# Reading a Minibinder Interface on an Rpb7-like Domain

A tyrosine on one of the target's strands offers a binder both a flat ring to lean against and a hydroxyl for hydrogen bonding. It belongs to an RNA polymerase Rpb7-like N-terminal domain-containing protein from Aconoidasida, paired here with a 94-residue minibinder.

Target sequence: MYFVIEEWKNVIIKPSQLGPRYQQYIEDMLRNSVEGQCSVKYGYVICVIRIIHSEPGRVQDGTGMIVVKVKYQAIVFKPFKDEF

Starting binder: SGRTARARRLLRTFRGFSPLSKGFARFALDLIEALFRRLRGAKPSEADRIGDEVLEEQIRELSPELRRHFRSPRFRREWRAGARQVARAIVAHQ

Co-folded model of the target and the binder:
């Protein structure tokens, strides 16, 4: 069956991506990382509806990349054995 | 491309579903795409009605094999509840 979930995901970005399109880039990276992926807990992610909250970015030691933790709302499909 | 394009593309090769489950995953993708289209500019008070209408329209487009599952009142109620939940979520954040 399908339903709406809320979940957290860490998104990794380059420092050069801190420009005026920062929020759009975070959203694009999130969509690329979760849409079409499947987990036992939530099933198959159909699409991200929106980002609910993003935490301030943190520089990852050793790489210089920026880690942004985001909370998002998505639609998922999870078949149950008896439903089909 | 639509809001479900990435998931639709990846579903083609996803091996975690039976053929029947993959059929209903495609139906869910089509339903959600239709909901995004029909709910553009909609008021929150319209979400449930539009959800119900879009679901019934999409059921009519199904193959006979998949459509017969909607003869079950329980199966139909569950899909209707899902369509309404999604519709409410879409409208709430437009």
């Amino acid at each position: 069956m399908y339903f709406v979930i809320e979940e957290w995901k860490n998104v990794i970005i380059k420092p050069s991506q801190l420009g005026p399109r920062y929020q759009q880039y975070i959203e694009d990276m999130l969509r690329n990382s979760v849409e079409g992926q499947c987990s036992v807990k939530y099933g198959y992610v159909i699409c991200v509806i929106r980002i609910i909250h993003s935490e301030p970015g943190r520089v990852q030691d050793g790489t210089g990349m920026i880690v942004v933790k985001v909370k998002y709302q998505a639609i998922v499909f999870k078949p149950f054995k008896d439903e089909f | 491309s639509g809001r479900t394009a990435r998931a639709r593309r990846l579903l083609r090769t996803f091996r975690g579903f039976s053929p029947l489950s993959k059929g209903f995953a495609r139906f869910a993708l089509d339903l959600i795409e239709a909901l995004f289209r029909r709910l553009r500019g909609a008021k929150p008070s319209e979400a449930d009605r539009i959800g119900d209408e879009v679901l019934e329209e999409q059921i009519r487009e199904l193959s006979p094999e998949l459509r017969r599952h909607f003869r079950s009142p329980r199966f139909r109620r569950e899909w209707r509840a899902g369509a309404r939940q999604v519709a409410r979520a879409i409208v709430a954040h437009q």

Every structure and outcome here is computed, and none is confirmed by experiment. Mutations are always in the binder, and each variant is built on and compared with the running best.

## 1. Ser21→Gln

Problem: Ser21, in binder helix 2, rests against target Pro79. Is the Ser21→Gln variant predicted to bind at least as well as the starting design?

Solution: Yes, and it surpasses it by a wide margin. Gln21 keeps Pro79 and also reaches target Phe84, so the longer side chain probably spans these loop residues better. Elsewhere, binder Phe36 meets target Ile75 and binder Ala89 meets target Val4. This variant becomes the running best.

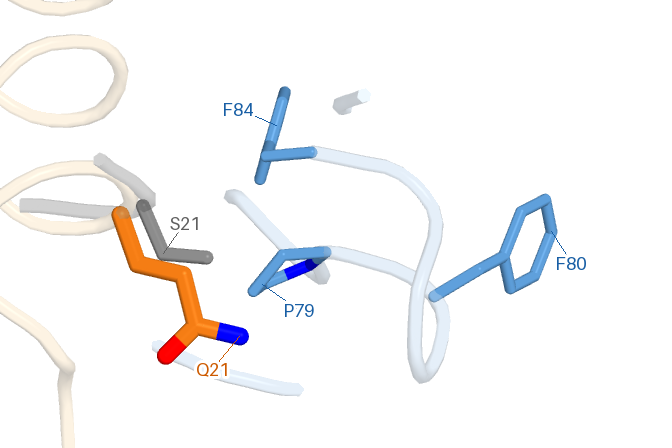
Ser21→Gln beside target Pro79, Phe80 and Phe84, with the old side chain gray, the new one orange and target residues blue. In every panel, a dashed line is a polar contact in that particular model; the text counts only contacts that most of the models share.

## 2. Leu10→Arg/Leu29→Met

Problem: Leu10 in helix 1 touches target Gly36, and Leu29 in helix 2 touches target Ile46. How would you describe the impact of Leu10→Arg/Leu29→Met?

Solution: Positive, by prediction. Arg10 stays against Gly36 and hydrogen bonds to target Asn32 and the backbone of Asn32 and Glu35. Met29 lies against target Tyr44. The new hydrogen bonds may explain the gain, but neither mutation is tested alone. Both join the running best.

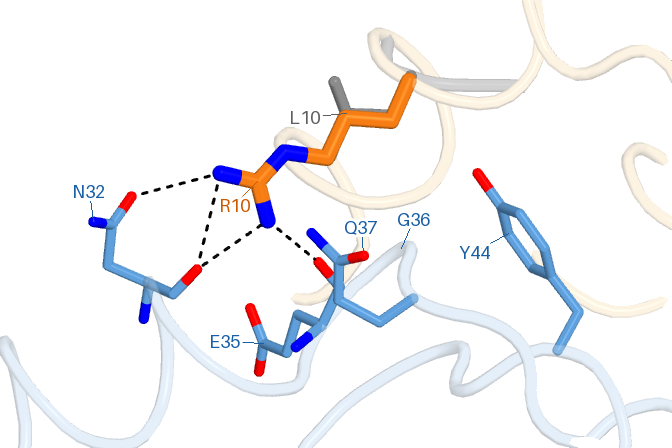
Leu10→Arg near target Asn32, Glu35 and Gly36.

## 3. Ala7→Leu/Arg10→Glu

Problem: In helix 1, Ala7 touches target Ile46 and makes a backbone hydrogen bond to Tyr44, while Arg10 bonds to target Asn32 and Glu35. Does Ala7→Leu/Arg10→Glu make a better binder?

Solution: No, it is predicted to be far poorer. Leu7 keeps alanine's contacts, but Glu10 loses arginine's hydrogen bonds, and binder Arg3, Thr4 and Arg6 also give up contacts. Glutamate cannot donate to backbone carbonyls and may repel Glu35, though crowding by leucine could contribute. Neither mutation is kept.

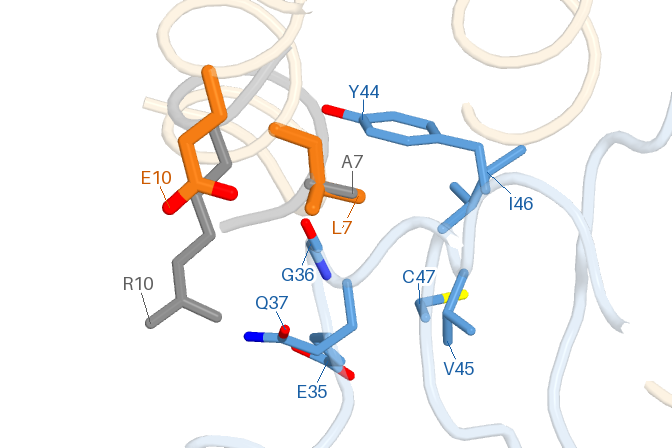
Ala7→Leu/Arg10→Glu near target Glu35, Gly36, Tyr44 and Ile46.

## 4. Leu20→Arg/His93→Ala

Problem: Leu20 in helix 2 leans on target Phe84, and His93 in helix 5 touches and hydrogen bonds to target Arg50. Give a verdict on Leu20→Arg/His93→Ala: tighter, looser or the same?

Solution: About the same in the model. Both new residues still touch their partners, although the hydrogen bond to Arg50 disappears, which suggests it contributes little. The running best stands.

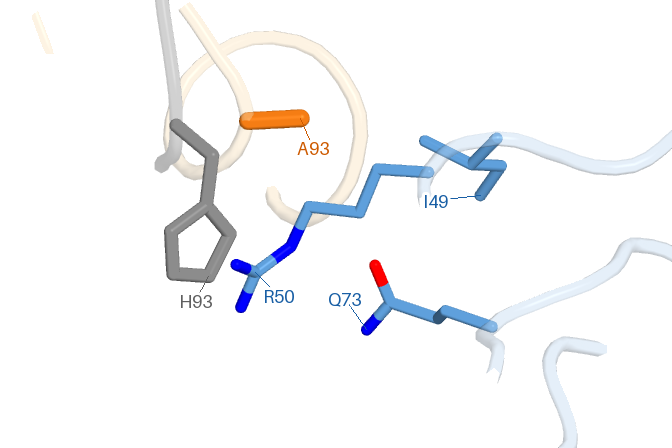
His93→Ala near target Ile49, Arg50 and Gln73.

## 5. Ala28→Leu/Phe75→Ser

Problem: Ala28 in helix 2 only grazes target Ile46 and Phe77, while Phe75 in helix 5 contacts target Met1 and Phe84. Is binding increased, decreased or unchanged by Ala28→Leu/Phe75→Ser?

Solution: Predicted binding is essentially unchanged. Leu28 settles against target Tyr2, Ile46 and Phe77, whereas Ser75 makes no lasting contact. A gain may offset a loss, or both may matter little. Neither is carried forward.

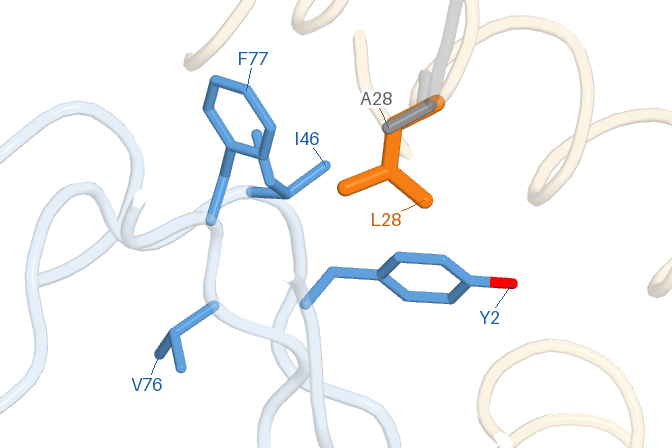
Ala28→Leu among target Tyr2, Ile46 and Phe77.

## 6. Arg6→His

Problem: Arg6 in helix 1 lies along target Arg31, hydrogen bonds to Asn32 and forms a salt bridge with Glu35. With the running best as the bar, does Arg6→His clear it?

Solution: It roughly matches it in the prediction, without replacing it. His6 still touches Arg31 and Glu35 but loses both polar interactions. These may be worth little because water competes for the same groups.

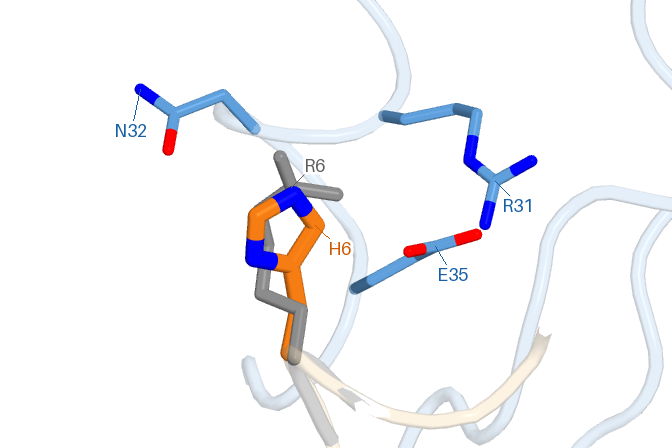
Arg6→His beside target Arg31, Asn32 and Glu35.

## 7. Phe17→Gln/Gly82→Ala

Problem: Phe17, in a binder loop, nestles among target Tyr44, Phe77 and Pro79. Gly82 in helix 5 scarcely reaches target Tyr2. What impact do you expect from Phe17→Gln/Gly82→Ala?

Solution: The computed impact is strongly negative. Gln17 only brushes Pro79, binder Phe14 loses Tyr44, and Ala82 now meets Tyr2. Removing a ring from a hydrophobic patch is a plausible cause, although the added methyl could also play a part. The pair is dropped.

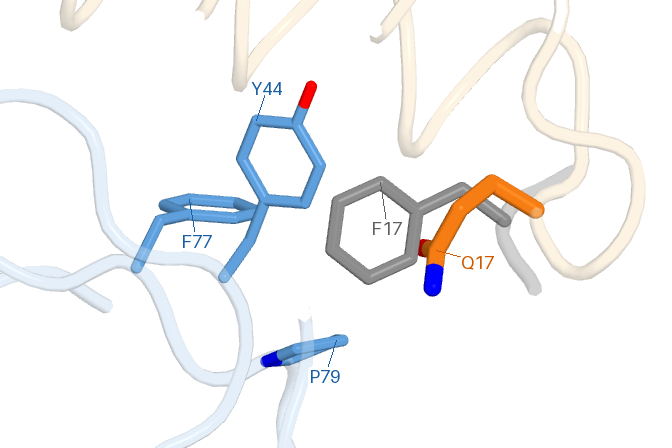
Phe17→Gln near target Tyr44, Phe77 and Pro79.

## 8. Arg6→Tyr/Ile32→Leu

Problem: Arg6 engages target Arg31, Asn32 and Glu35, and Ile32 in helix 2 sits on target Ile46 and Ile75. Is the Arg6→Tyr/Ile32→Leu variant better than the running best?

Solution: No, it is modelled as a poorer binder and is set aside. Tyr6 keeps its neighbours without the hydrogen bond or salt bridge. Leu32 trades Ile46 for target Cys47, and the backbone hydrogen bonds to target Tyr2 move from helix 5 to helix 2. Since histidine loses the same polar interactions harmlessly, this rearrangement or tyrosine's bulk seems a likelier cause.

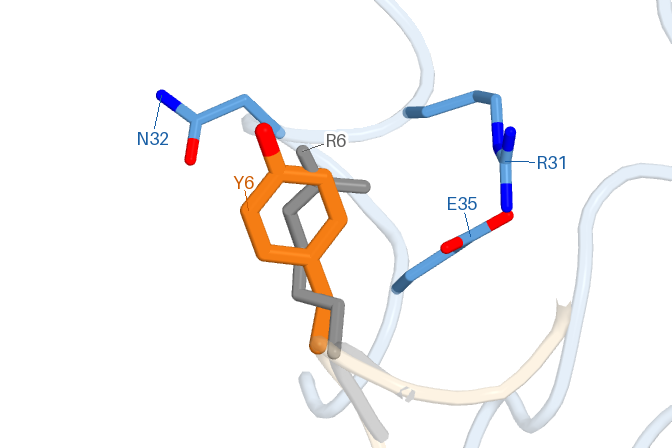
Arg6→Tyr beside target Arg31, Asn32 and Glu35.

## 9. Phe14→Tyr

Problem: Phe14, in a binder loop, covers target Cys38 and Tyr44. Does Phe14→Tyr make binding tighter, looser or the same?

Solution: Much the same, by prediction. Tyr14 holds both contacts, so the ring probably does the work and the hydroxyl adds little. Phe14 stays.

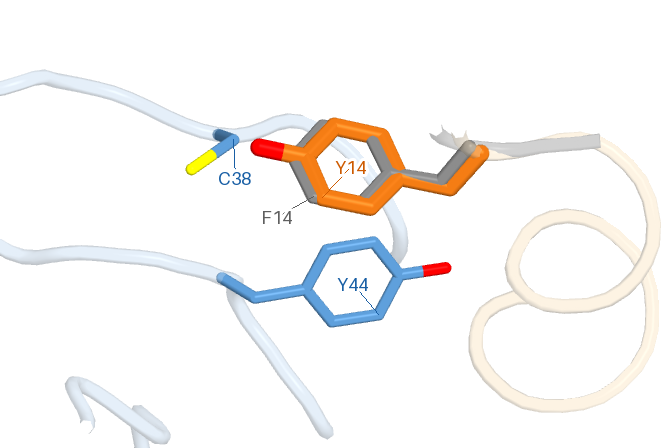
Phe14→Tyr beside target Cys38 and Tyr44.

## 10. Gln85→Arg

Problem: Gln85 in helix 5 lies against target Phe3 and Val4 and hydrogen bonds to the Val4 backbone. Classify binding after Gln85→Arg as increased, decreased or unchanged.

Solution: Effectively unchanged in the model. Arg85 gives up those contacts and bonds to the backbone of target Tyr2, perhaps exchanging one hold on this strand for a comparable one. Gln85 stays.

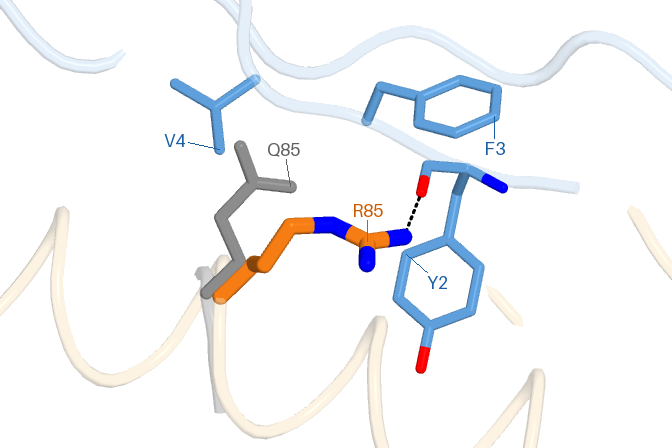
Gln85→Arg along target Tyr2, Phe3 and Val4.

## 11. Leu20→Met

Problem: Leu20 rests on target Phe84. You need a binder at least as good as the running best. Does Leu20→Met qualify?

Solution: Yes, it is predicted to be about level. Met20 also touches Phe84, apparently supplying a similar nonpolar surface. The running best keeps leucine.

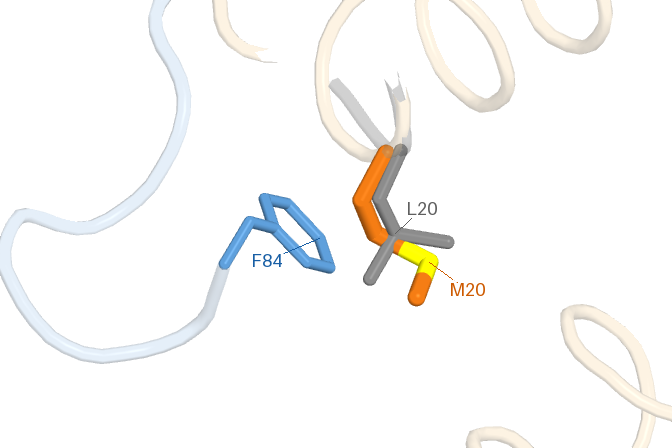
Leu20→Met beside target Phe84.

## 12. Phe17→Ile

Problem: The ring of Phe17 contacts target Tyr44, Phe77 and Pro79. How would you describe the impact of Phe17→Ile?

Solution: Negative, according to the prediction. Ile17 retains only a glancing contact with Pro79. Hydrophobicity alone seems insufficient, since the shorter, branched side chain does not span the patch as the ring does. Phe17 stays.

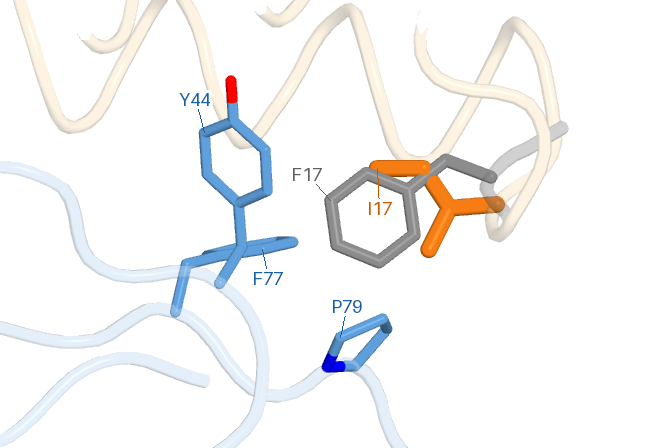
Phe17→Ile near target Tyr44, Phe77 and Pro79.

## 13. Leu11→Tyr/Leu31→Val

Problem: Leu11 in helix 1 meets target Tyr44 through packing and a backbone hydrogen bond, and Leu31 in helix 2 touches target Tyr2. Does Leu11→Tyr/Leu31→Val improve on the running best?

Solution: No, predicted binding is much poorer, and neither mutation is kept. Both new residues retain their partners, so their own contacts do not explain the drop. Binder Met29 leaves Tyr44 and binder Trp79 loses its backbone hydrogen bond to Tyr2, hinting that the helices sit differently.

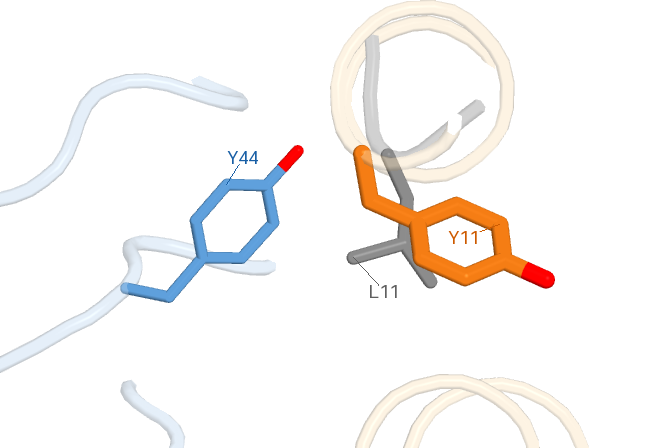
Leu11→Tyr beside target Tyr44.

## 14. Leu20→Ile

Problem: Leu20 has target Phe84 as its partner. What is your verdict on Leu20→Ile: tighter, looser or the same?

Solution: Computed binding is about the same. Ile20 reaches Phe84, as arginine and methionine do, suggesting that this contact is undemanding about shape. The running best is unchanged.

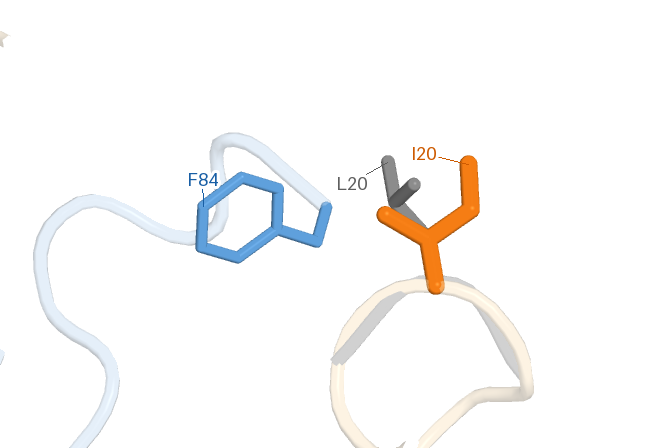
Leu20→Ile beside target Phe84.

## 15. Arg6→Lys/Ala28→Gly

Problem: Arg6 bonds to target Asn32 and Glu35, while Ala28 lightly brushes target Ile46 and Phe77. Does Arg6→Lys/Ala28→Gly leave binding increased, decreased or unchanged?

Solution: Decreased, in the prediction. Lys6 keeps the Asn32 hydrogen bond but lacks the salt bridge, and Gly28 just grazes target Tyr2. Binder Arg10 loses a hydrogen bond to Asn32, and contacts along helix 2 shift. Glycine may loosen that helix, but the two effects cannot be separated. Both mutations are dropped.

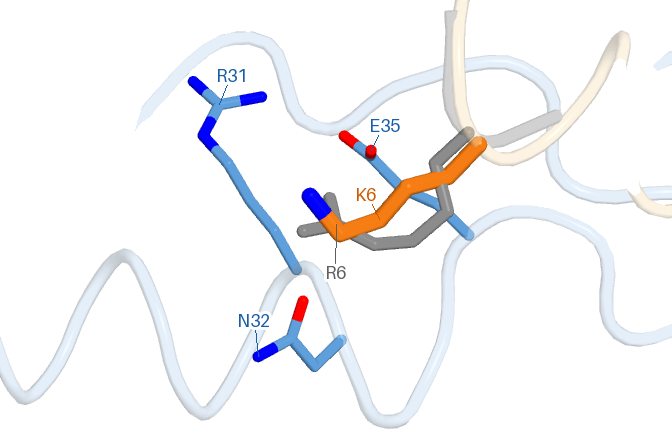
Arg6→Lys beside target Arg31, Asn32 and Glu35.

## 16. Thr4→Trp/Gln21→Ile

Problem: Thr4, in the binder's opening loop, touches target Ile46, and Gln21 spans target Pro79 and Phe84. Does Thr4→Trp/Gln21→Ile meet the bar set by the running best?

Solution: No, it is predicted to fall far short and is not kept. Trp4 lands on target Cys47, and binder Arg3 loses its hydrogen bond to the backbone of target Val48. Ile21 keeps both partners. The bulky tryptophan may displace the loop, though a cost from isoleucine remains possible.

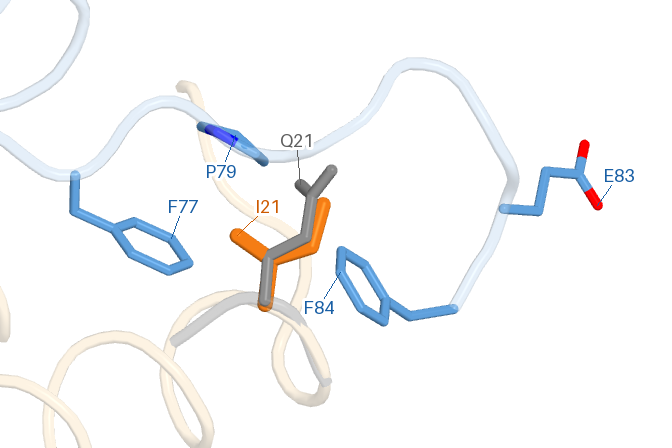
Gln21→Ile near target Phe77, Pro79, Glu83 and Phe84.

## 17. Arg6→His/His93→Tyr

Problem: Arg6 makes polar contacts with target Asn32 and Glu35, as His93 does with target Arg50. What is the impact of Arg6→His/His93→Tyr?

Solution: Negligible, as modelled. His6 touches target Arg31 and Glu35, and Tyr93 lies against Arg50. The hydrogen bonds and salt bridge vanish, again suggesting they are dispensable. The running best stands.

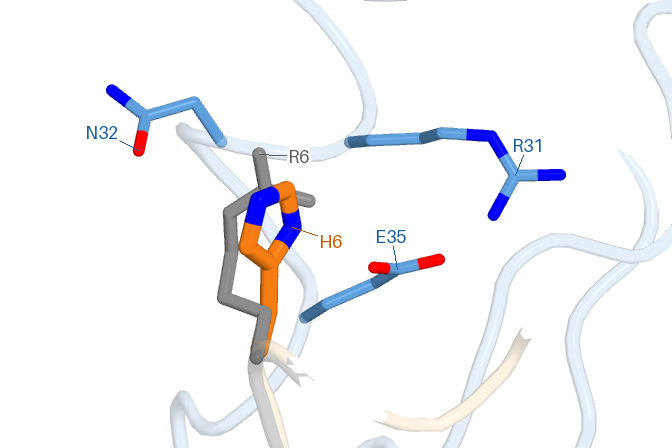
Arg6→His near target Arg31, Asn32 and Glu35.

## 18. Gln21→Phe/Phe24→Met

Problem: In helix 2, Gln21 contacts target Pro79 and Phe84, and Phe24 contacts target Phe77 and Phe84. Is the Gln21→Phe/Phe24→Met variant a better binder?

Solution: No, it is expected to be poorer and is set aside. Met24 keeps both partners, while Phe21 occupies Phe77 and Pro79, which binder Phe17 loses. The two rings may compete for one patch, although neither mutation is isolated.

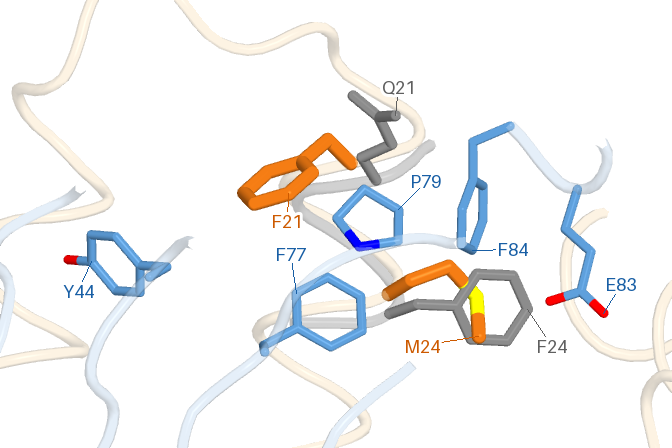
Gln21→Phe/Phe24→Met near target Tyr44, Phe77, Pro79 and Phe84.

## The overall best and what the target wants

The overall best is variant 2, carrying Leu10→Arg/Ser21→Gln/Leu29→Met. It is predicted to bind far better than the start, and its interface is modelled with confidence.

Final binder: SGRTARARRRLRTFRGFSPLQKGFARFAMDLIEALFRRLRGAKPSEADRIGDEVLEEQIRELSPELRRHFRSPRFRREWRAGARQVARAIVAHQ

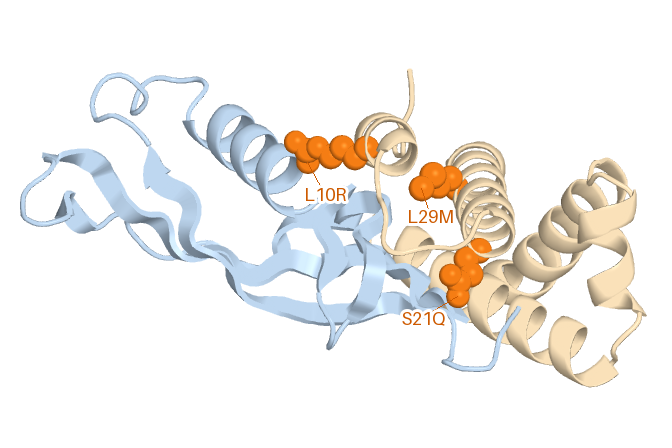
The whole final complex, with the target pale blue, the binder pale orange and side chains that differ from the start as orange spheres.

The predictions favor a binder that covers the target's hydrophobic surface around Tyr44, Ile46, Phe77 and Pro79 and extends to Phe84. The clearest evidence, from single mutations, supports phenylalanine at binder position 17 and glutamine over serine at 21. Paired mutations point to arginine at 10, donating hydrogen bonds around target Asn32 and Glu35, accompanied by methionine at 29. More tentatively, they favor keeping binder Thr4 and Ala7 small and preserving the nonpolar shapes of Leu11, Phe24, Leu31 and Ile32.

The models leave latitude elsewhere in the binder: histidine at 6, tyrosine at 14, several sizeable side chains at 20, arginine at 85, and alanine or tyrosine at 93. They argue against removing the ring at 17 and, less certainly, against an acid at 10, glycine at 28, bulk at 4, or a ring at 21 that competes with Phe17.